# Reading a nanobody interface on the PH1700 Toprim domain

The target is the Toprim domain of UPF0292 protein PH1700 from Pyrococcus horikoshii: EGAIIVEGARDEASLRKLGVRAEIIKLSRLPLPEVALIASEYDEVMILTDLDRKGEELARKLAWYLEGYGCKVDTETRREL

The starting binder is a nanobody (VHH): EVQLLESGGGEVQPGGSLRLSCAASGFTFSTNAVSWYRQAPGKQREWVSVILSSGRIRYAESVKGRFTISRDNAKNTLYLQMSSLRAEDTAVYYCAKDEPRSYYDMYRYWGQGTLVTVKP

This is the structural model for those sequences.
Amino acid sequence: EGAIIVEGARDEASLRKLGVRAEIIKLSRLPLPEVALIASEYDEVMILTDLDRKGEELARKLAWYLEGYGCKVDTETRREL
Amino acid sequence: EVQLLESGGGEVQPGGSLRLSCAASGFTFSTNAVSWYRQAPGKQREWVSVILSSGRIRYAESVKGRFTISRDNAKNTLYLQMSSLRAEDTAVYYCAKDEPRSYYDMYRYWGQGTLVTVKP
Repeated sequence: EGAIIVEGARDEASLRKLGVRAEIIKLSRLPLPEVALIASEYDEVMILTDLDRKGEELARKLAWYLEGYGCKVDTETRREL
Repeated sequence: EVQLLESGGGEVQPGGSLRLSCAASGFTFSTNAVSWYRQAPGKQREWVSVILSSGRIRYAESVKGRFTISRDNAKNTLYLQMSSLRAEDTAVYYCAKDEPRSYYDMYRYWGQGTLVTVKP
């Protein structure tokens, strides 16, 4: 009942090589509100954007939208990976 | 200044219908996601529905099939058509500007609310 948001297909492939079987939602050309809306169908959402300034901004905006919809959001695991 | 003014609340019997409106000003309405929330007495405010600037819509599970969100960008107005109302829908309903102003100003702007009472 959870999903993982990543920036692209290479991130998805890397997670799959590590054995991750959760639903993966890739950031694409969609605006962030659209991505958040799709992810909001899941009870818990983990955000694994890149560990740079842009990735952190993306993660904070996504978390803001999702928390408004009542989703549980994990941004801490991003910093551990 | 962001302003959101809800109206259309009132008292209704179970199974009845109401249409809520929210007049928005102080921001570019057509490019912002806008949403409805509600707060029942003694409960935390909960999300009801959102409509994105693209027109994509999502509803909370508790209201799917009974409520319809819509927007009229020409009138800067958000609507919530509520049908098949139940006692559990009794709450103050709020509209919200559901778009952050910036990375450093992530504040959700709210209206004053409009009371919907569904008689037991």

Numbering runs sequentially along each chain, without an antibody scheme. The site is mostly helical. One stretch of the target presents Pro33, Glu34, Leu37, Ser40 and Glu41 to the binder's CDR2 loop. Another presents Glu57, Arg60, Lys61, Trp64 and Tyr65 to CDR3, while target Gly68 and Tyr69 meet framework residues Tyr37 and Trp47.

The structures and binding effects here are all computed predictions and may be mistaken. Each step alters the parent, the best design so far, and is compared with it.

## Across the three loops

What happens with Ala33→Leu + Arg56→Asn + Pro100→Val, one change in each binder loop? The predicted effect is positive, and all three carry forward. In CDR1, Ala33 has no steady contact, whereas leucine reaches target Tyr65 and Tyr69. Position 56 trades a salt bridge to target Glu34 for a hydrogen bond, and position 100 shifts from target Trp64 and Tyr65 to Lys61 and Tyr65. Binder Asp98 gains packing and a hydrogen bond with Trp64, while binder Glu99 loses its hydrogen bond to Tyr65. Covering the tyrosines with leucine plausibly helps, but no single change can take the credit.

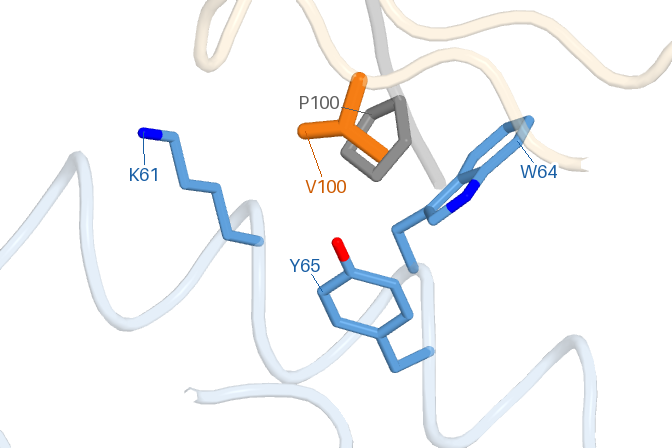
Pro100→Val, with the old side chain in gray, the new one in orange, and target Lys61, Trp64 and Tyr65 in blue. Throughout, dashed lines are the polar contacts of just the one model drawn; only those that persist from model to model count as bonds in the text.

How does Leu52→Trp fare in CDR2? It scores far below the parent. Leucine lies against target Pro33, Glu34 and Leu37, but with tryptophan the binder cannot be placed reliably. The likely reading is that a broad, rigid indole does not fit this patch, hydrophobic though it is.

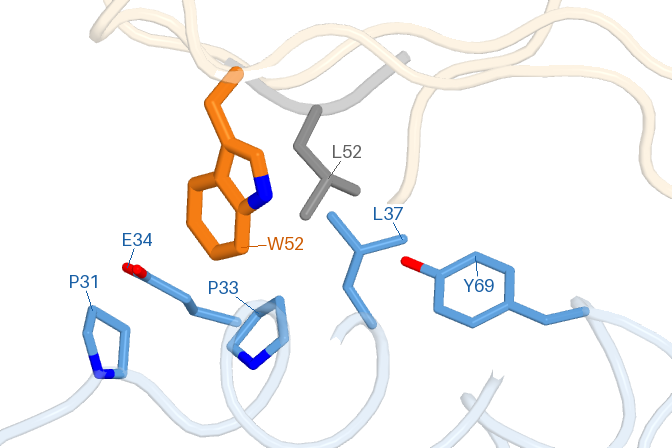
Leu52→Trp beside target Pro33, Glu34, Leu37 and Tyr69.

What about Ser54→Asn + Arg108→Asp? The pair is strongly disfavored by the calculation and is dropped. In the parent, Ser54 in CDR2 hydrogen-bonds to target Glu34 and Arg108 in CDR3 rests on target Trp64; the variant has no dependable bound structure. Short, negative aspartate cannot cover an aromatic ring as arginine can, although either change could be responsible.

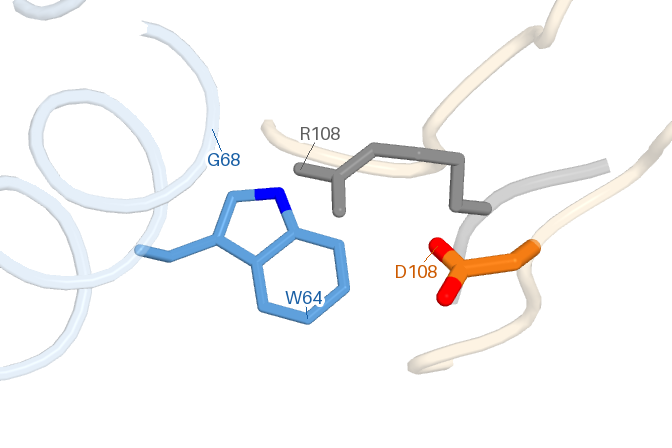
Arg108→Asp near target Trp64 and Gly68, with the variant overlaid on the parent's pose.

What does Tyr103→Ala do to CDR3? It is predicted to strengthen binding and joins the parent. Tyrosine touches target Glu57 and Arg60; alanine keeps both and adds Lys61, while binder Tyr104 gains contact with Arg60. Removing the ring may let the loop settle closer to the helix, so a smaller residue need not mean less contact.

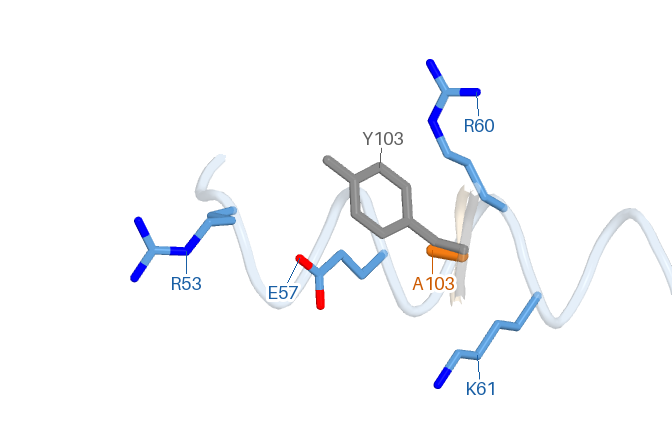
Tyr103→Ala with target Glu57, Arg60 and Lys61.

## CDR2 and the loop beside target Arg60

Where does Val50→Trp + Tyr104→Asn land? Far below the parent, which stays. Val50 in CDR2 touches target Tyr69, and tryptophan adds Pro33, Ala36 and Leu37. But where Tyr104 lies along target Glu57 and Arg60, asparagine only grazes Arg60. Among other shifts, binder Asp98 loses its hydrogen bond to target Trp64, and binder Trp47 leaves target Gly68. Extra bulk in one place may unseat contacts elsewhere, though the missing ring at 104 could also matter.

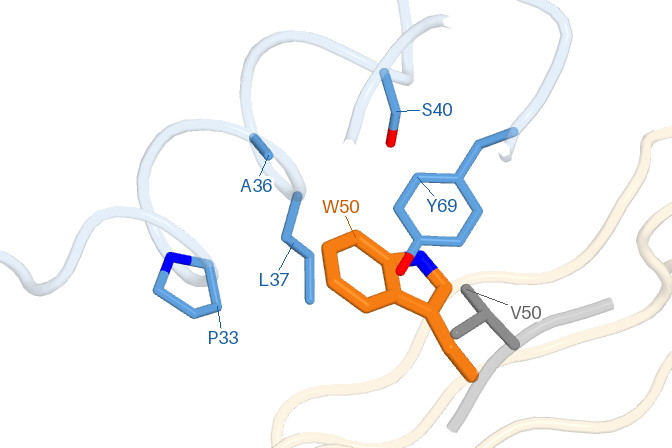
Val50→Trp among target Pro33, Ala36, Leu37 and Tyr69.

What would you expect of Ile57→Leu + Arg58→Leu + Tyr104→Leu? The predicted effect is strongly negative, and none is kept. Binder position 57 loses its faint touch on target Leu37. Position 58 keeps Leu37 but gives up a salt bridge to target Glu41, and position 104 retains only target Arg60. Binder Tyr37 and Trp47 also lose their hold on target Gly68, and binder Val50 leaves target Tyr69, suggesting that the whole nanobody shifts.

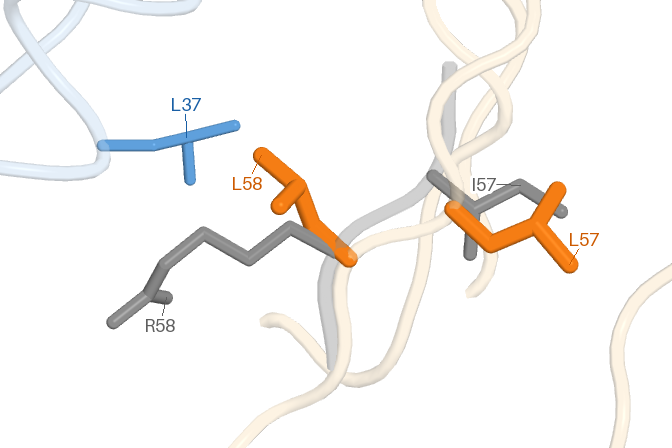
Arg58→Leu + Ile57→Leu near target Leu37, with the parent overlaid on the new pose.

How do the charges in Ser54→Arg + Asp98→Glu + Tyr104→Arg play out? The set is expected to hurt and is left behind. Arg54 replaces a hydrogen bond to target Glu34 with a salt bridge, but binder Asn56 loses its own bond there. Glu98 keeps the hydrogen bond to target Trp64 without aspartate's packing. Arg104 exchanges tyrosine's packing for a positive charge close to target Arg60, a repulsion that may offset the new salt bridge.

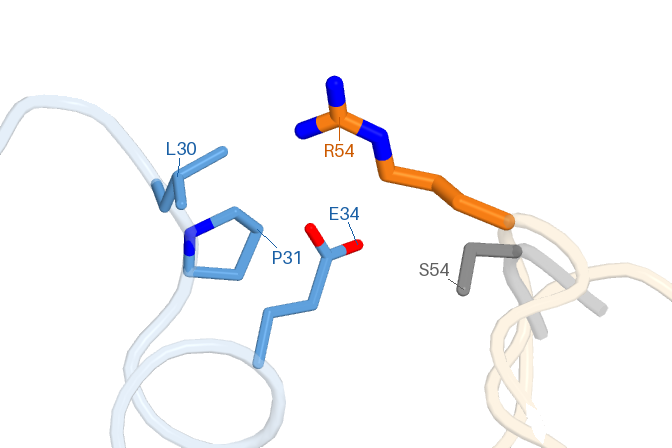
Ser54→Arg with target Leu30, Pro31 and Glu34.

And Arg58→Leu + Tyr104→His? This pair is predicted to weaken binding greatly, so the parent stands. Leu58 touches target Glu34 and Leu37 but cannot form arginine's salt bridge to Glu41, and His104 keeps target Arg60 while losing Glu57. The same contacts with target Gly68 and Tyr69 disappear as in the earlier Leu58 variant. That casts suspicion on Leu58, although both variants also replace Tyr104.

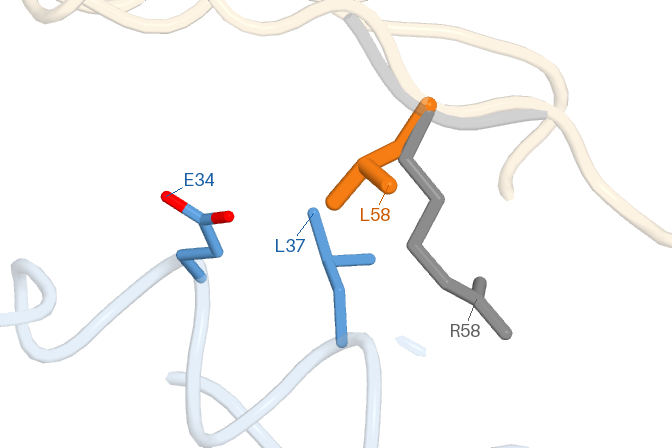
Arg58→Leu near target Glu34 and Leu37, with the parent overlaid on the new pose.

## CDR1 and its neighbors

What follows from Leu33→Ile + Arg58→Leu + Asp98→Gly? The calculation strongly disfavors it, and it is discarded. The parent uses these side chains to meet target Tyr65, Leu37 with Glu41, and Trp64, respectively. The variant's placement is too uncertain to read, and with several parts of the interface disturbed together, the blame cannot be assigned.

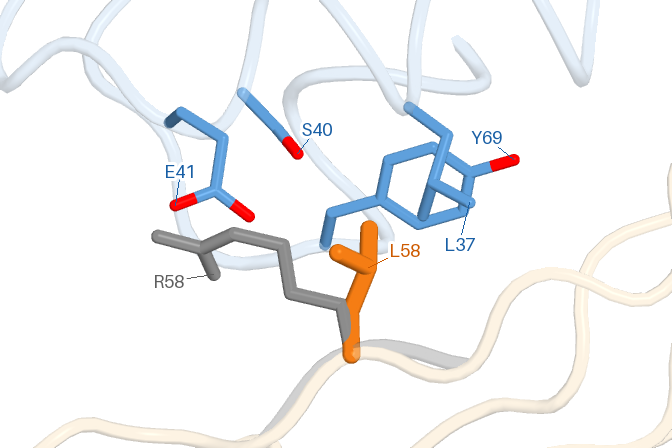
Arg58→Leu near target Leu37, Ser40 and Glu41, with the variant overlaid on the parent's pose.

What comes of Phe29→Val + Val34→Met in CDR1? The design scores above the parent and replaces it. Neither position makes steady contact with the target before or after, so contacts do not explain the gain. An effect on the packing beneath the loop is possible, but that is conjecture.

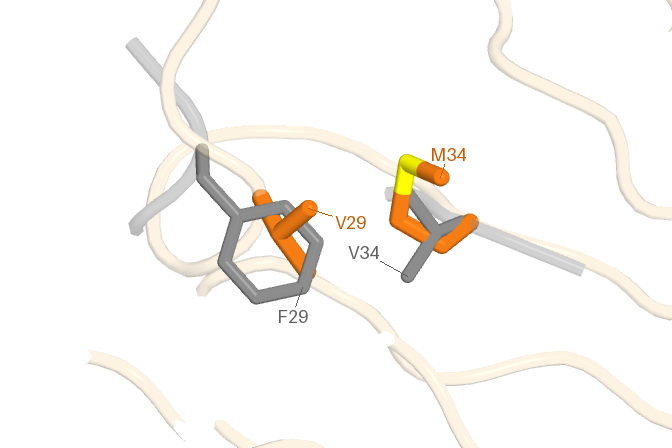
Phe29→Val + Val34→Met, with no target residue near enough to be drawn.

## Around target Leu37 and the aromatic rings

How does CDR2 take Leu52→Asp + Ser54→Thr? The pair is expected to hurt badly and is not kept. Position 52 leaves target Pro33, Glu34 and Leu37 to touch and hydrogen-bond with Tyr69. Thr54 lacks serine's bond to Glu34, and binder Leu33 loses target Tyr65. A carboxylate is probably a poor match for a nonpolar patch bordered by glutamate, though threonine may share the cost.

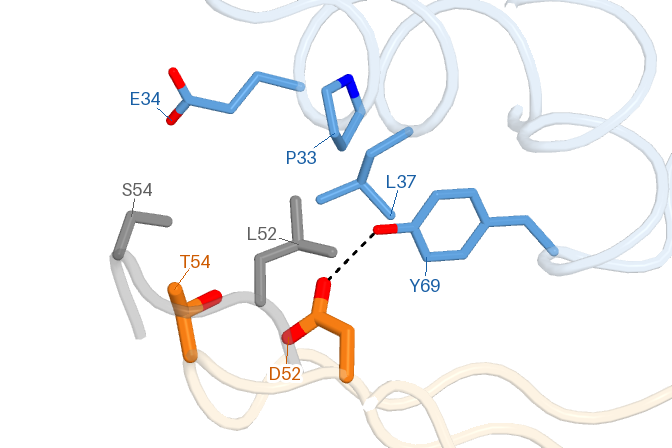
Leu52→Asp + Ser54→Thr with target Pro33, Glu34, Leu37 and Tyr69.

What does Val50→Met do alone? Its predicted effect is negative, so valine stays. Methionine trades target Tyr69 for Pro33, Glu34 and Leu37. Binder Leu33 moves from the target tyrosines to Pro33, and binder Tyr37 loses its hydrogen bond to the target's Gly68 backbone. Together with the tryptophan variant, this suggests that larger side chains at 50 disturb the fit.

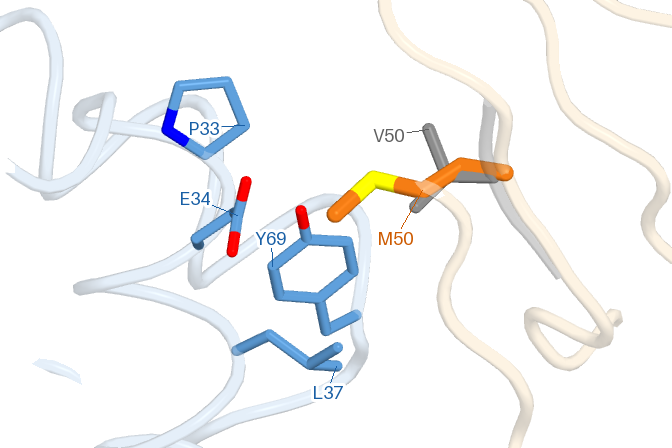
Val50→Met near target Pro33, Glu34, Leu37 and Tyr69, with the parent overlaid on the new pose.

What of Val100→Phe in CDR3? It scores below the parent and is set aside. Valine touches target Tyr65, while phenylalanine touches both Tyr65 and Trp64. The contacts offer no explanation for the decline, a reminder that touching more does not guarantee fitting better.

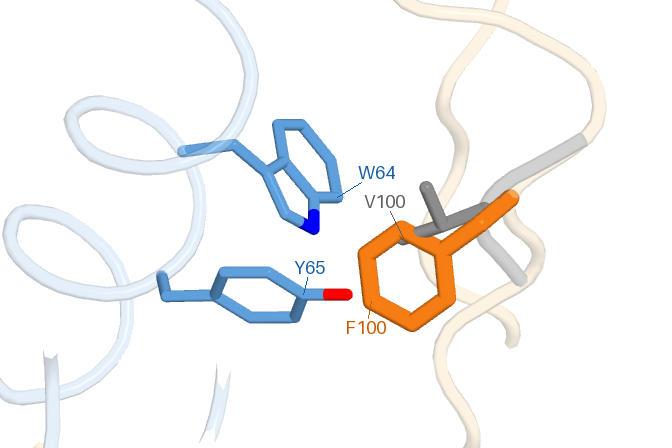
Val100→Phe beside target Trp64 and Tyr65.

How does Leu52→Met + Tyr104→Gln compare? It is strongly disfavored, leaving the parent in place. Methionine retains leucine's contacts with target Pro33, Glu34 and Leu37, but glutamine only brushes target Glu57 and Arg60, where tyrosine packs. Binder Asp98 loses its hydrogen bond to target Trp64 as binder Val100 gains contact there. The visible losses lie in CDR3, although a cost from the more flexible methionine cannot be excluded.

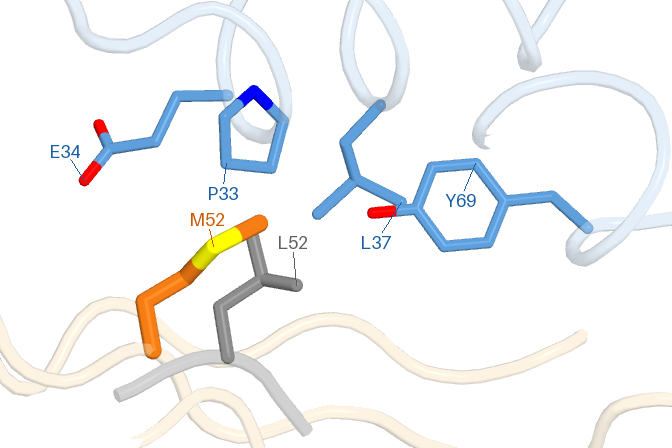
Leu52→Met with target Pro33, Glu34, Leu37 and Tyr69.

## CDR3 along the target helix

What is the effect of Arg108→Thr? It is predicted to weaken binding sharply, and arginine stays. Arg108 lies against target Trp64, and with threonine no trustworthy arrangement of the complex emerges. This single change shows that the position matters, perhaps because a long, positive side chain suits the electron-rich indole.

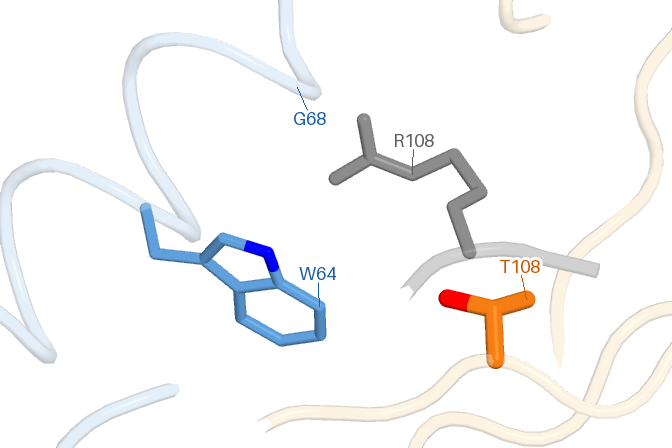
Arg108→Thr near target Trp64 and Gly68.

What happens when Tyr104→Phe removes a hydroxyl? The predicted effect is about neutral, and the parent keeps tyrosine. Both rings lie against target Glu57 and Arg60. The hydroxyl therefore seems dispensable, with the ring supplying the contact.

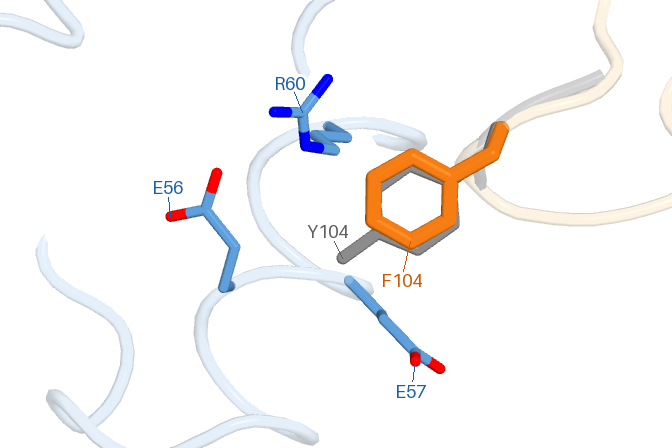
Tyr104→Phe with target Glu56, Glu57 and Arg60.

And Met106→Leu? It scores about level with the parent and is not adopted. Methionine spans target Arg60, Lys61 and Trp64, whereas leucine meets only Trp64. Hydrophobic cover for the tryptophan may be the useful part of this position.

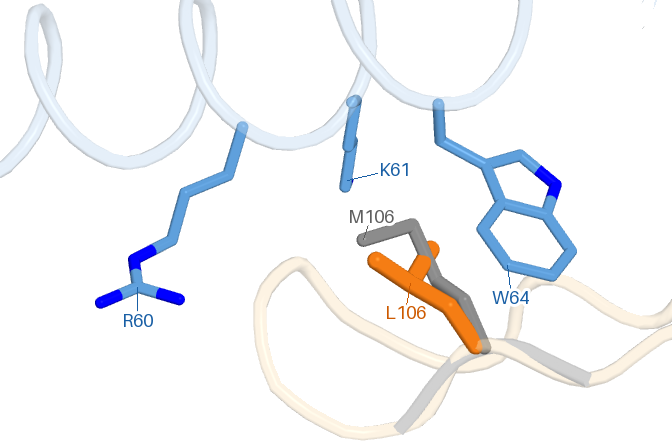
Met106→Leu with target Arg60, Lys61 and Trp64.

## Binder position 58 and its surroundings

Where does Leu52→Gly + Arg58→Tyr + Arg108→Gln fall? It scores far below the parent and is dropped. In this parent, Leu52 covers the target's Pro33 patch and Arg108 meets target Trp64, while Arg58 lies along target Leu37, Ser40 and Glu41, hydrogen-bonding to Ser40. The variant cannot be positioned with confidence. Earlier single changes make both 52 and 108 plausible causes.

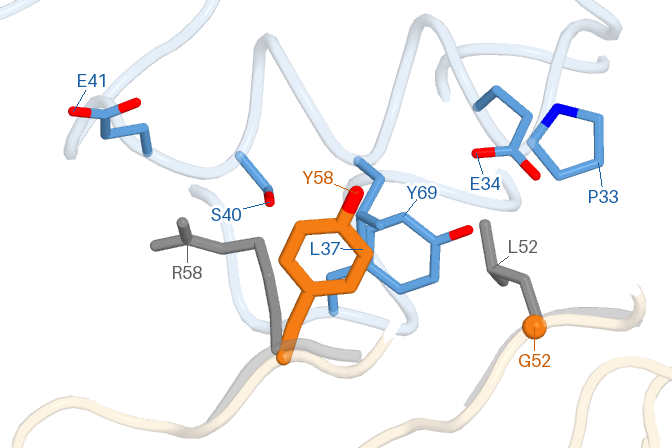
Arg58→Tyr + Leu52→Gly near target Pro33, Glu34, Leu37, Ser40 and Glu41, with the variant overlaid on the parent's pose.

What does Arg58→Tyr do by itself? The prediction is essentially unchanged, and arginine is retained. Tyrosine leaves target Ser40 and Glu41, keeps Leu37, and touches and hydrogen-bonds to Glu34. Binder Leu33 moves from the target tyrosines to Pro33 and binder Tyr37 loses its bond to target Gly68, while binder Trp47 and Val50 gain target Leu37. New contacts apparently compensate, so similar losses in earlier steps may not by themselves explain those outcomes.

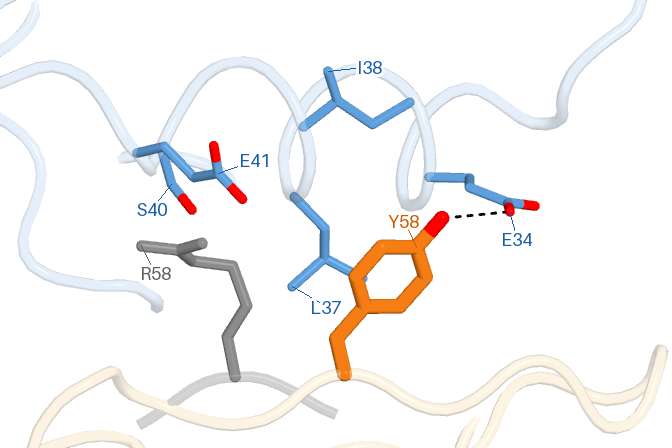
Arg58→Tyr with target Glu34, Leu37, Ser40 and Glu41.

## The whole interface

The best design carries Phe29→Val + Ala33→Leu + Val34→Met + Arg56→Asn + Pro100→Val + Tyr103→Ala. It scores far above the start, and its interface is predicted with confidence.

Its sequence is: EVQLLESGGGEVQPGGSLRLSCAASGFTVSTNLMSWYRQAPGKQREWVSVILSSGNIRYAESVKGRFTISRDNAKNTLYLQMSSLRAEDTAVYYCAKDEVRSAYDMYRYWGQGTLVTVKP

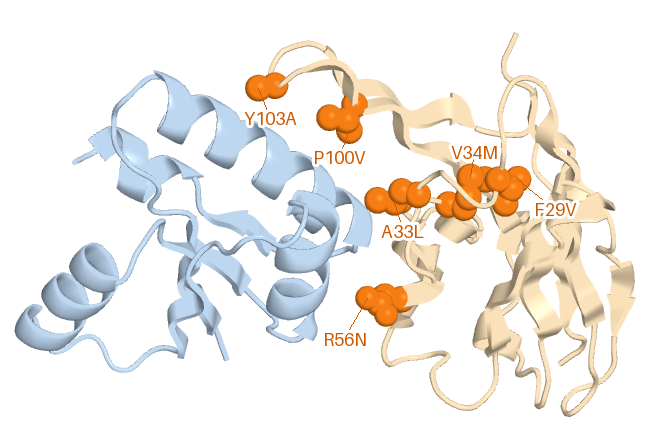
The final complex, with the target in pale blue, the binder in pale orange, and side chains that differ from the start as orange spheres.

So what does this target want? The predictions favor modestly sized aliphatic side chains at the center: binder Leu52 on target Pro33 and Leu37, and binder Leu33, Val50 and Val100 over target Tyr65 and Tyr69. Beside them, binder Ser54 and Asn56 donate hydrogen bonds to target Glu34, and framework Tyr37 and Trp47 meet target Gly68. Binder position 58 accepts arginine or tyrosine, each able both to pack and to hydrogen-bond.

In CDR3, the predictions favor surrounding target Trp64 with Arg108, Asp98 and either methionine or leucine at 106. Near target Arg60 they favor a small alanine at 103, with tyrosine or phenylalanine at 104. Away from the interface, binder Val29 and Met34 are favored as a pair.

The clearest things to avoid, each disfavored alone, are tryptophan at 52, methionine at 50, phenylalanine at 100 and threonine at 108. Aspartate at 52, leucine at 58 and arginine at 104 appear only in disfavored combinations, so the case against them is less direct. Overall, the predictions favor a close fit on these helices over added bulk.